User: The target is a bacterial NADAR domain-containing protein: MGRKVKKFDLDIWNEHKYEIVKKGNFLKFSQNEGFKEFLLSTDNKILVEASPYDTIWGIGMLETDPNTKNPVQWNGENLLGFALMEVRDELGISNKKEQ

The starting antibody Fv, numbered sequentially along its heavy (H:) and light (L:) chains, is: VH: EVQLVQSGAEVKKPGSSVKVSCKASGGFSNPHAISWVRQAPGQGLEWMGAIIPRFGIINYAQKFQGRVTITADESTSTAYMELSSLRSEDTAVYYCARRDLGGSALRYWGQGTLVTVSS VL: NFMLTQPHSVSESPGKTVTISCTRSSGSINSGGFQWYQQRPGSAPTTVIYEDDELASGVPDRFSGSIDSSSNSASLTISGLKTEDEADYYCQSSKGPLRPTIFGGGTKLTVL

In silico complex, binder last:
Amino acid sequence: MGRKVKKFDLDIWNEHKYEIVKKGNFLKFSQNEGFKEFLLSTDNKILVEASPYDTIWGIGMLETDPNTKNPVQWNGENLLGFALMEVRDELGISNKKEQ
Amino acid sequence: EVQLVQSGAEVKKPGSSVKVSCKASGGFSNPHAISWVRQAPGQGLEWMGAIIPRFGIINYAQKFQGRVTITADESTSTAYMELSSLRSEDTAVYYCARRDLGGSALRYWGQGTLVTVSS
Amino acid sequence: NFMLTQPHSVSESPGKTVTISCTRSSGSINSGGFQWYQQRPGSAPTTVIYEDDELASGVPDRFSGSIDSSSNSASLTISGLKTEDEADYYCQSSKGPLRPTIFGGGTKLTVL
């Protein structure tokens, strides 16, 4: 086994990583009207991170792979895509309240 | 802590349907997949399908395609598995299970729901 | 699609070591990650090994996992066997969260 300290730090990161990335992207997209407008323009579409080597944050596939359009064929979890969809939902709520 | 609490045991007649519930204490706000796995008496574990409740994305095992319906209600943090056209071979304990995000193992299991199909 | 083949049963005496094998029928065993579950009668399965060789929280370090690419198999090894280790053991290969989860047929471990 590796060092207890390094394994413990990885376990803490893995436990919180999705929320950390989601919060960071919320700040990024809420602070730039261009990014915000682009993200909201994707409406209710499933957003996909087409990274052929990242099976956690992406789908583990090239963007040109025809299976990218079928979530049951993904080789990865697409956590970044899903985080952006949640950010889109949160920005949509905030945008309605301002109007 | 994540807990998966399932509905109680059921006795069903052949040809009927059963709907098993699985309430997740951690909720469905994050895109965790909920998997359904069954185990017939004295037999092994058999995957039936999975859902990502946050986004309604579903896949079914080919063996159960057409007979199984998996749904979820985000507002009650409850997933459902419905199996129709029951046969005696469908007598089993039905489990829901969940992974951590980015994790490979089904780390959290419900207590199981015994469904008995008898004439 | 592929199958995971386990021996139906294994038995060994307390204090000894047992190895339970899990052979993948096609494709490389390293491609999907590999888990081991313990199940006692009347209980849900619990994770003992995940990601080939990582010990799940609370599992004694006398449990270990390994992969052998040449035989396309995974192994669960339990040393210093105790009577509480008597259970069914399942291997599982994982893929993406929505893709089919493949389990081995299970191995009954008897400690006697």
């Amino acid at each position: 086994m590796g060092r207890k300290v390094k394994k413990f730090d990885l376990d803490i990161w893995n436990e919180h990583k999705y929320e950390i990335v989601k919060k960071g992207n919320f700040l990024k997209f809420s602070q730039n009207e261009g990014f915000k407008e682009f993200l909201l323009s994707t409406d209710n579409k499933i957003l996909v991170e087409a990274s052929p080597y990242d099976t956690i944050w992406g789908i583990g596939m090239l963007e040109t792979d025809p299976n990218t359009k079928n979530p049951v064929q993904w080789n990865g979890e697409n956590l970044l895509g899903f985080a952006l969809m949640e950010v889109r939902d949160e920005l949509g709520i905030s945008n309605k309240k301002e109007q | 802590e994540v807990q998966l609490v399932q509905s109680g045991a059921e006795v069903k007649k052949p040809g009927s349907s059963v709907k098993v519930s699985c309430k997740a204490s951690g909720g469905f706000s994050n895109p965790h997949a909920i998997s359904w796995v069954r185990q017939a008496p004295g037999q092994g574990l058999e995957w039936m399908g999975a859902i990502i409740p946050r986004f309604g994305i579903i896949n079914y095992a080919q063996k159960f395609q057409g007979r199984v319906t998996i749904t979820a209600d985000e507002s009650t943090s409850t997933a459902y598995m419905e199996l129709s056209s029951l046969r005696s071979e469908d007598t089993a304990v039905y489990y829901c299970a969940r992974r951590d995000l980015g994790g490979s193992a089904l780390r959290y299991w419900g207590q199981g729901t015994l469904v008995t199909v008898s004439s | 699609n592929f199958m995971l083949t386990q021996p139906h049963s294994v038995s060994e005496s307390p204090g000894k070591t047992v190895t339970i094998s899990c052979t993948r029928s096609s494709g490389s065993i390293n491609s999907g990650g590999f888990q081991w579950y313990q199940q006692r009668p009347g209980s849900a399965p619990t994770t003992v090994i995940y990601e080939d060789d990582e010990l799940a929280s609370g599992v004694p370090d006398r449990f270990s996992g390994s992969i052998d690419s040449s035989s396309n198999s995974a192994s669960l090894t339990i040393s210093g066997l105790k009577t509480e280790d008597e259970a069914d053991y399942y291997c599982q290969s994982s893929k993406g969260p929505l893709r089919p989860t493949i389990f081995g047929g299970g191995t009954k471990l008897t400690v006697l």

All structures and effects here come from computation, not experiment.

H:F55 rests against the target's F82 and M85, and the H:G102 backbone hydrogen-bonds to its E77. Would H:F55Y+H:G102A disrupt binding?

Reply: No, predicted binding looks undisturbed. H:Y55 keeps both contacts and adds target I46, while H:A102 trades E77 for target N14, so gains and losses may cancel. The starting design remains the template, meaning the best so far, on which each variant is built.

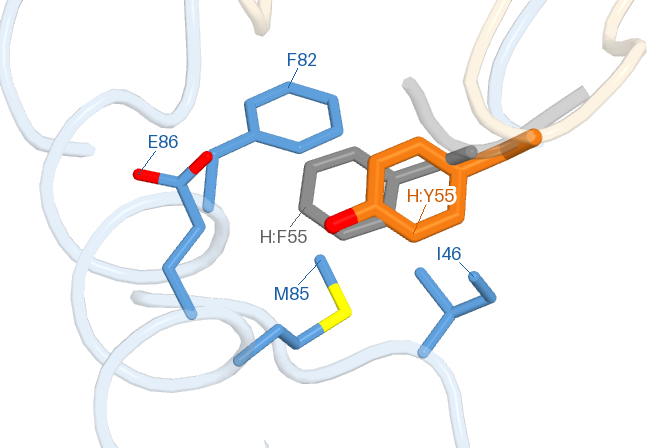
H:F55Y, with the old side chain gray, the new one orange, and target I46, F82, M85 and E86 blue. Each close-up shows one of several predicted models, with close polar atoms joined by dashes; the discussion ignores those that don't recur across predictions.

User: H:S29 only grazes target E86. Describe how the H:S29T variant binds compared with the template.

Reply: It is predicted to bind much as the template does. Threonine also just grazes E86, so its extra methyl probably finds little to do.

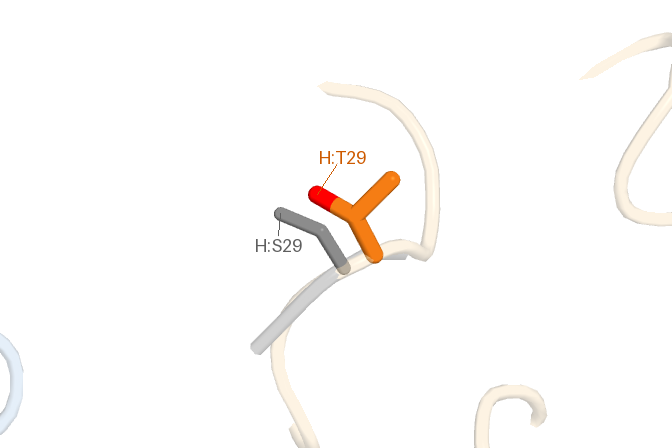
H:S29T, with no target residue near enough to draw.

User: H:I58 and H:G103 lightly brush target V72 and E77, respectively. Would H:I58W+H:G103R be a step backward?

Reply: No, a predicted step forward, and both replacements enter the template. H:W58 still only brushes V72, whereas H:R103 lies against target N14. Arginine's reach may help, but contacts also shift around target F82, and neither replacement can be credited alone.

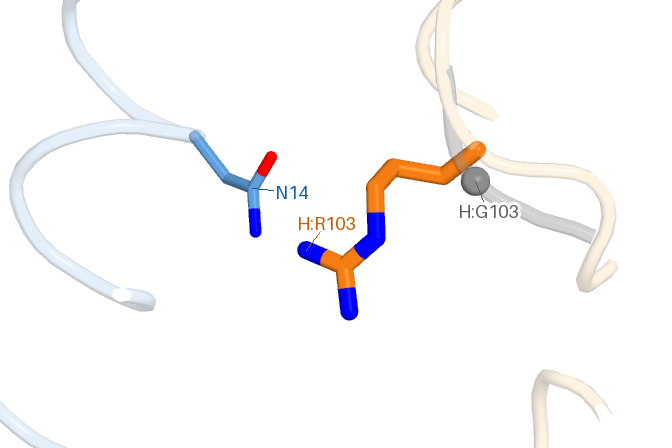
H:G103R beside target N14.

User: H:F28 leans on target E15. Would H:F28Y disrupt binding?

Reply: No, modelled binding is about the same, and the template stays. Tyrosine scarcely reaches E15, suggesting that this contact matters little.

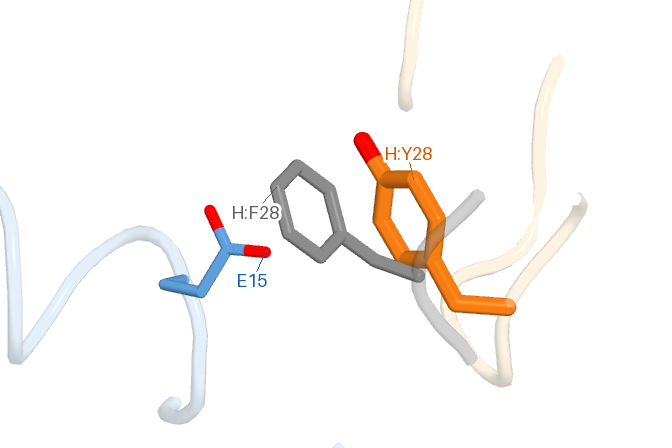
H:F28Y beside target E15.

User: H:G102 bonds to target E77 through its backbone. How does the H:G102Y variant compare with the template?

Reply: It is expected to bind about equally, so glycine stays. Tyrosine hydrogen-bonds to the backbone of target N14 and Y18 and nestles against N14, I56, W57 and L79. Losing the E77 bond may offset that added contact.

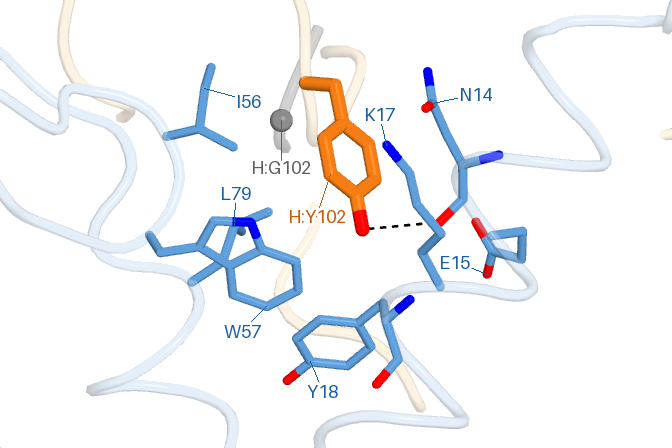
H:G102Y among target N14, E15, K17, Y18, I56, W57 and L79.

User: H:R99 forms a salt bridge with target E77. Would H:R99H be a step backward?

Reply: Yes, predicted binding worsens. Histidine manages a hydrogen bond to E77, but, being shorter and mostly neutral, it probably cannot match arginine's attraction to the carboxylate.

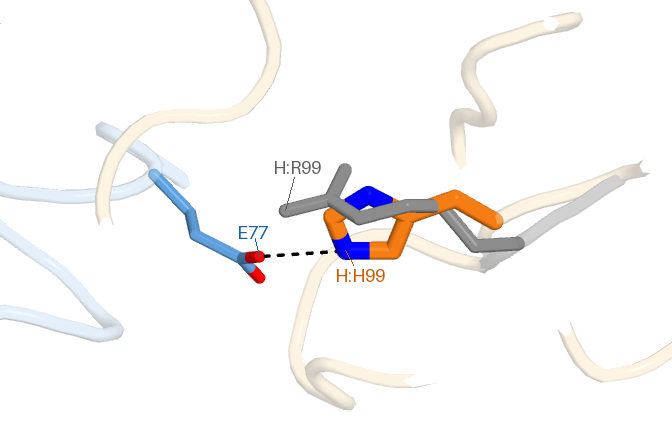
H:R99H beside target E77.

User: H:P31 sits against target Y18. L:R99 lies along target Q73 and hydrogen-bonds to N75 and the backbone of Q73 and W74. Would H:P31F+L:R99S disrupt binding?

Reply: Yes, predicted binding is severely weakened. H:F31 contacts target Y18, F82 and E86, but L:S99 merely skims V72 and W74. The lost hydrogen bonds are a likely cause, though exchanging rigid proline for a bulky ring could contribute.

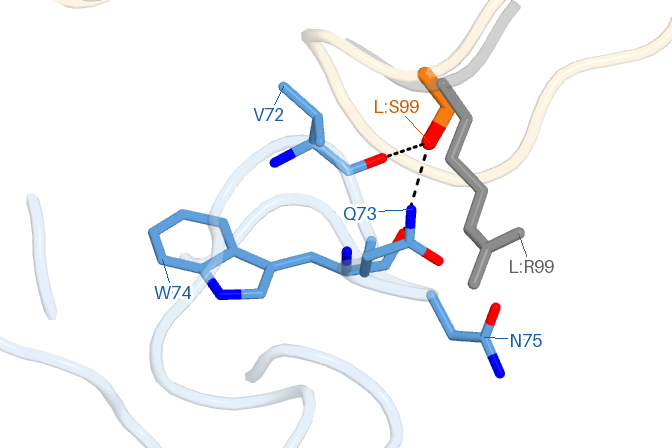
L:R99S with target V72, Q73, W74 and N75.

User: H:R103 rests on target N14, and L:G96 skims the target loop from W74 to E77. Describe how H:R103N+L:G96N binds relative to the template.

Reply: It is predicted to bind more weakly, so neither replacement is kept. L:N96 hydrogen-bonds to the backbone of target P71 and W74, while H:N103 hardly reaches N14 or E77. Losing arginine may outweigh the new bonds, but the effects are not separated.

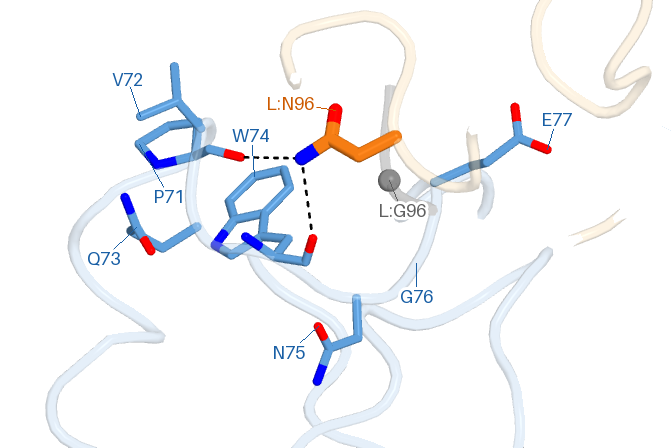
L:G96N alongside target residues P71 through E77.

User: In the current template, H:S29 touches and hydrogen-bonds to target E19. Would H:S29T be a step backward here?

Reply: No, the prediction is more like standing still. Threonine loses the bond and only brushes target Y18 and E19, which suggests the bond is worth little.

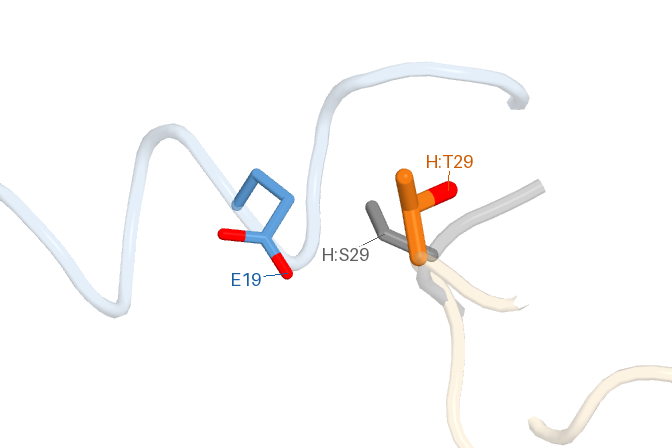
H:S29T beside target E19.

User: Would H:S29N, replacing that same partner of target E19, disrupt binding?

Reply: No, computed binding looks undisturbed, and serine stays. Asparagine makes no consistent contact with the target, again suggesting a peripheral position.

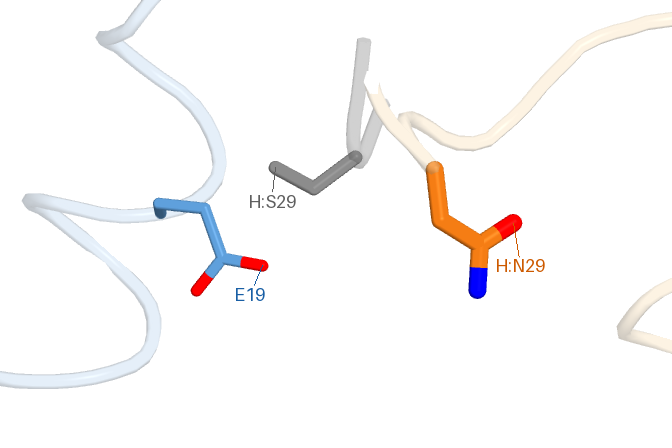
H:S29N with target E19.

User: L:L55 has only faint contact with target K7. How does the L:L55F variant compare with the template?

Reply: Its predicted binding is much the same. Phenylalanine's contact with K7 is just as faint, so the ring apparently adds no useful surface.

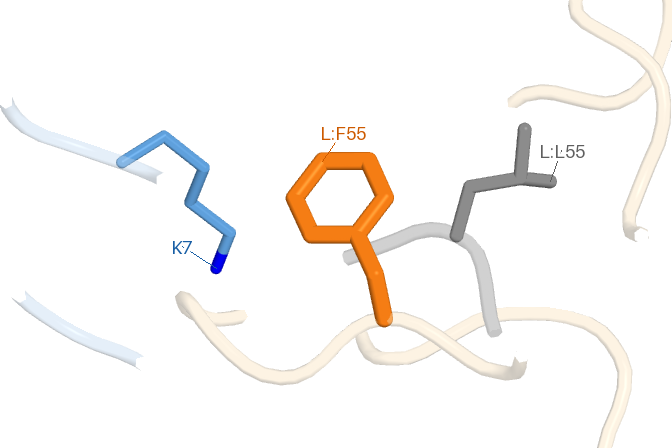
L:L55F beside target K7.

User: H:R54 lies against target E86 and forms a salt bridge with it, but is also near the positive K22. Would H:R54Y be a step backward?

Reply: Yes, modelled binding worsens. Tyrosine still touches E86 and hydrogen-bonds to target D89, but the salt bridge is gone. Pairing with this acidic patch seems to matter more than escaping K22.

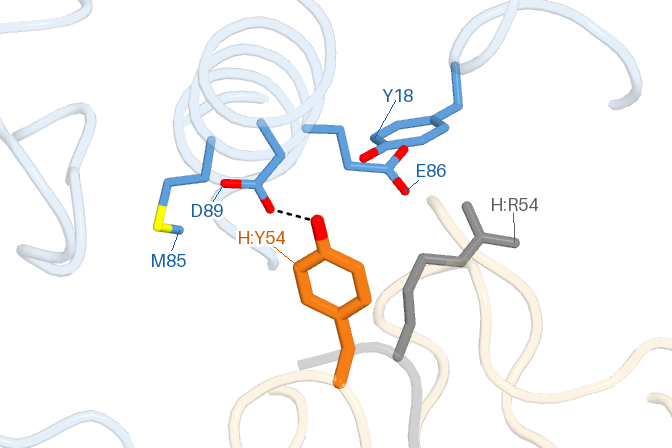
H:R54Y with target Y18, M85, E86 and D89.

User: H:N30 hydrogen-bonds to the backbone of target E15. Would H:N30G disrupt binding?

Reply: No, it is predicted to enhance binding, and it joins the template. Glycine only grazes target Y18 and E86, and H:G102 loses its E77 bond. However, H:P31 and H:I52 settle onto target F82, and H:R54 gains a salt bridge to D89. A smaller, more flexible residue may let its neighbors seat better.

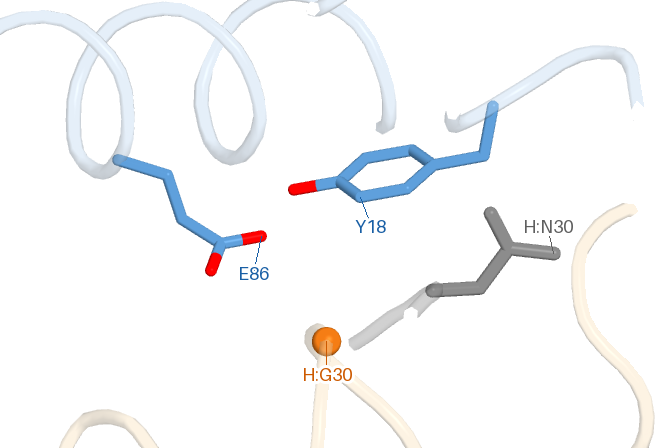
H:N30G near target Y18 and E86, with the old binder laid onto the new pose.

User: H:F55 now presses on target F82, M85 and E86. Describe how the H:F55G variant binds compared with the template.

Reply: It is expected to bind more weakly. Glycine has only glancing contact with target I46 and F82, probably leaving bare a hydrophobic patch that phenylalanine or tyrosine can cover.

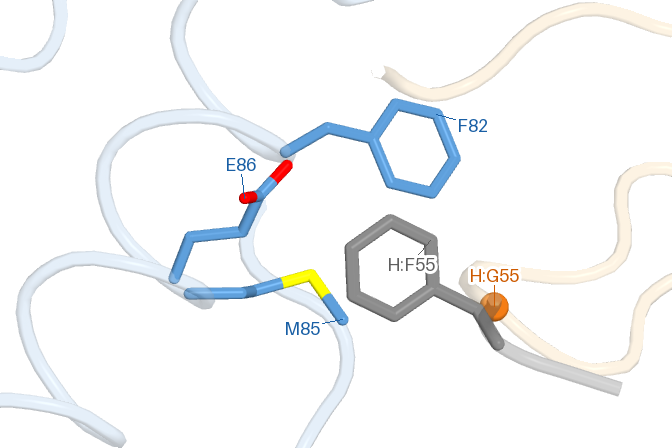
H:F55G with target F82, M85 and E86.

User: L:G96 lightly touches target W74, N75 and G76. Would L:G96Q be a step backward?

Reply: No, a step forward in the predictions, and it is kept. Glutamine hydrogen-bonds to the backbone of target P71 and W74, as asparagine did, and also fits against G76 and E77. Elsewhere, H:G102 regains its E77 bond and L:E54 forms a salt bridge with target K7. The longer amide plausibly fills this site while satisfying the backbone's polar groups.

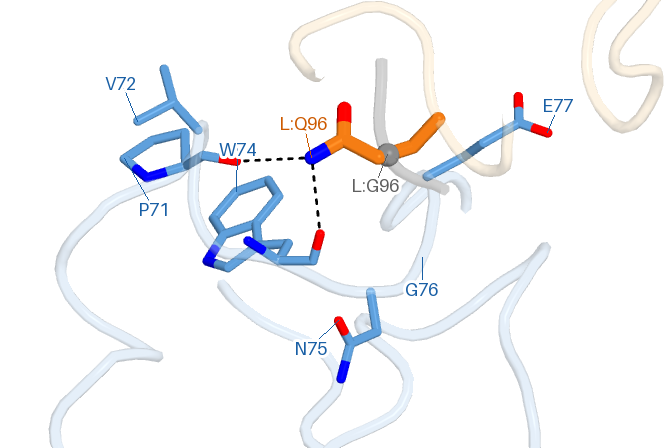
L:G96Q with target P71, V72, W74, N75, G76 and E77.

User: Which design ranks highest overall?

Reply: H:N30G+H:I58W+H:G103R+L:G96Q, predicted to bind far better than the start: VH: EVQLVQSGAEVKKPGSSVKVSCKASGGFSGPHAISWVRQAPGQGLEWMGAIIPRFGIWNYAQKFQGRVTITADESTSTAYMELSSLRSEDTAVYYCARRDLGRSALRYWGQGTLVTVSS VL: NFMLTQPHSVSESPGKTVTISCTRSSGSINSGGFQWYQQRPGSAPTTVIYEDDELASGVPDRFSGSIDSSSNSASLTISGLKTEDEADYYCQSSKQPLRPTIFGGGTKLTVL

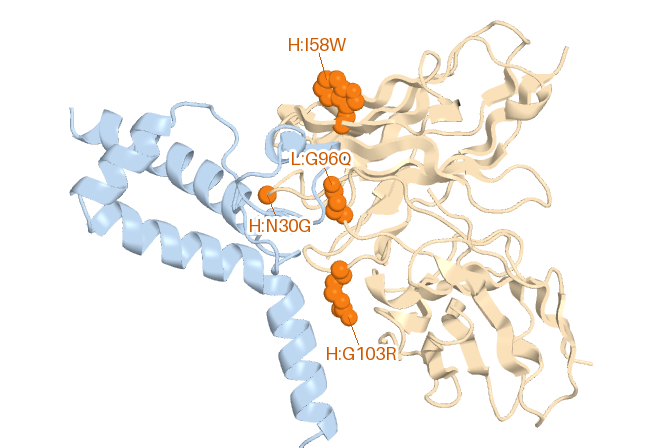
The final complex, target pale blue and binder pale orange, with side chains that differ from the start as orange spheres.

User: What does this target want from a binder?

Reply: The predictions favor hydrophobic cover for the target's helical residues Y18, L79, F82 and M85, supplied by an aromatic ring at H:55 together with H:P31, H:I52, H:I57 and H:L101. They favor arginines opposite the target's acids, H:R54 at E86 and D89 and H:R99 at E77, and long hydrogen-bonding side chains, L:Q96 and L:R99, along its P71 to E77 stretch. Glycine suits H:30, and H:W58 and H:R103 are supported as a pair.

They argue against replacing either bridging arginine with a neutral residue, stripping the H:55 ring and, less certainly, shortening L:R99 or H:R103. The larger side chains tried at H:28, H:29, H:102 and L:55 bring no predicted gain.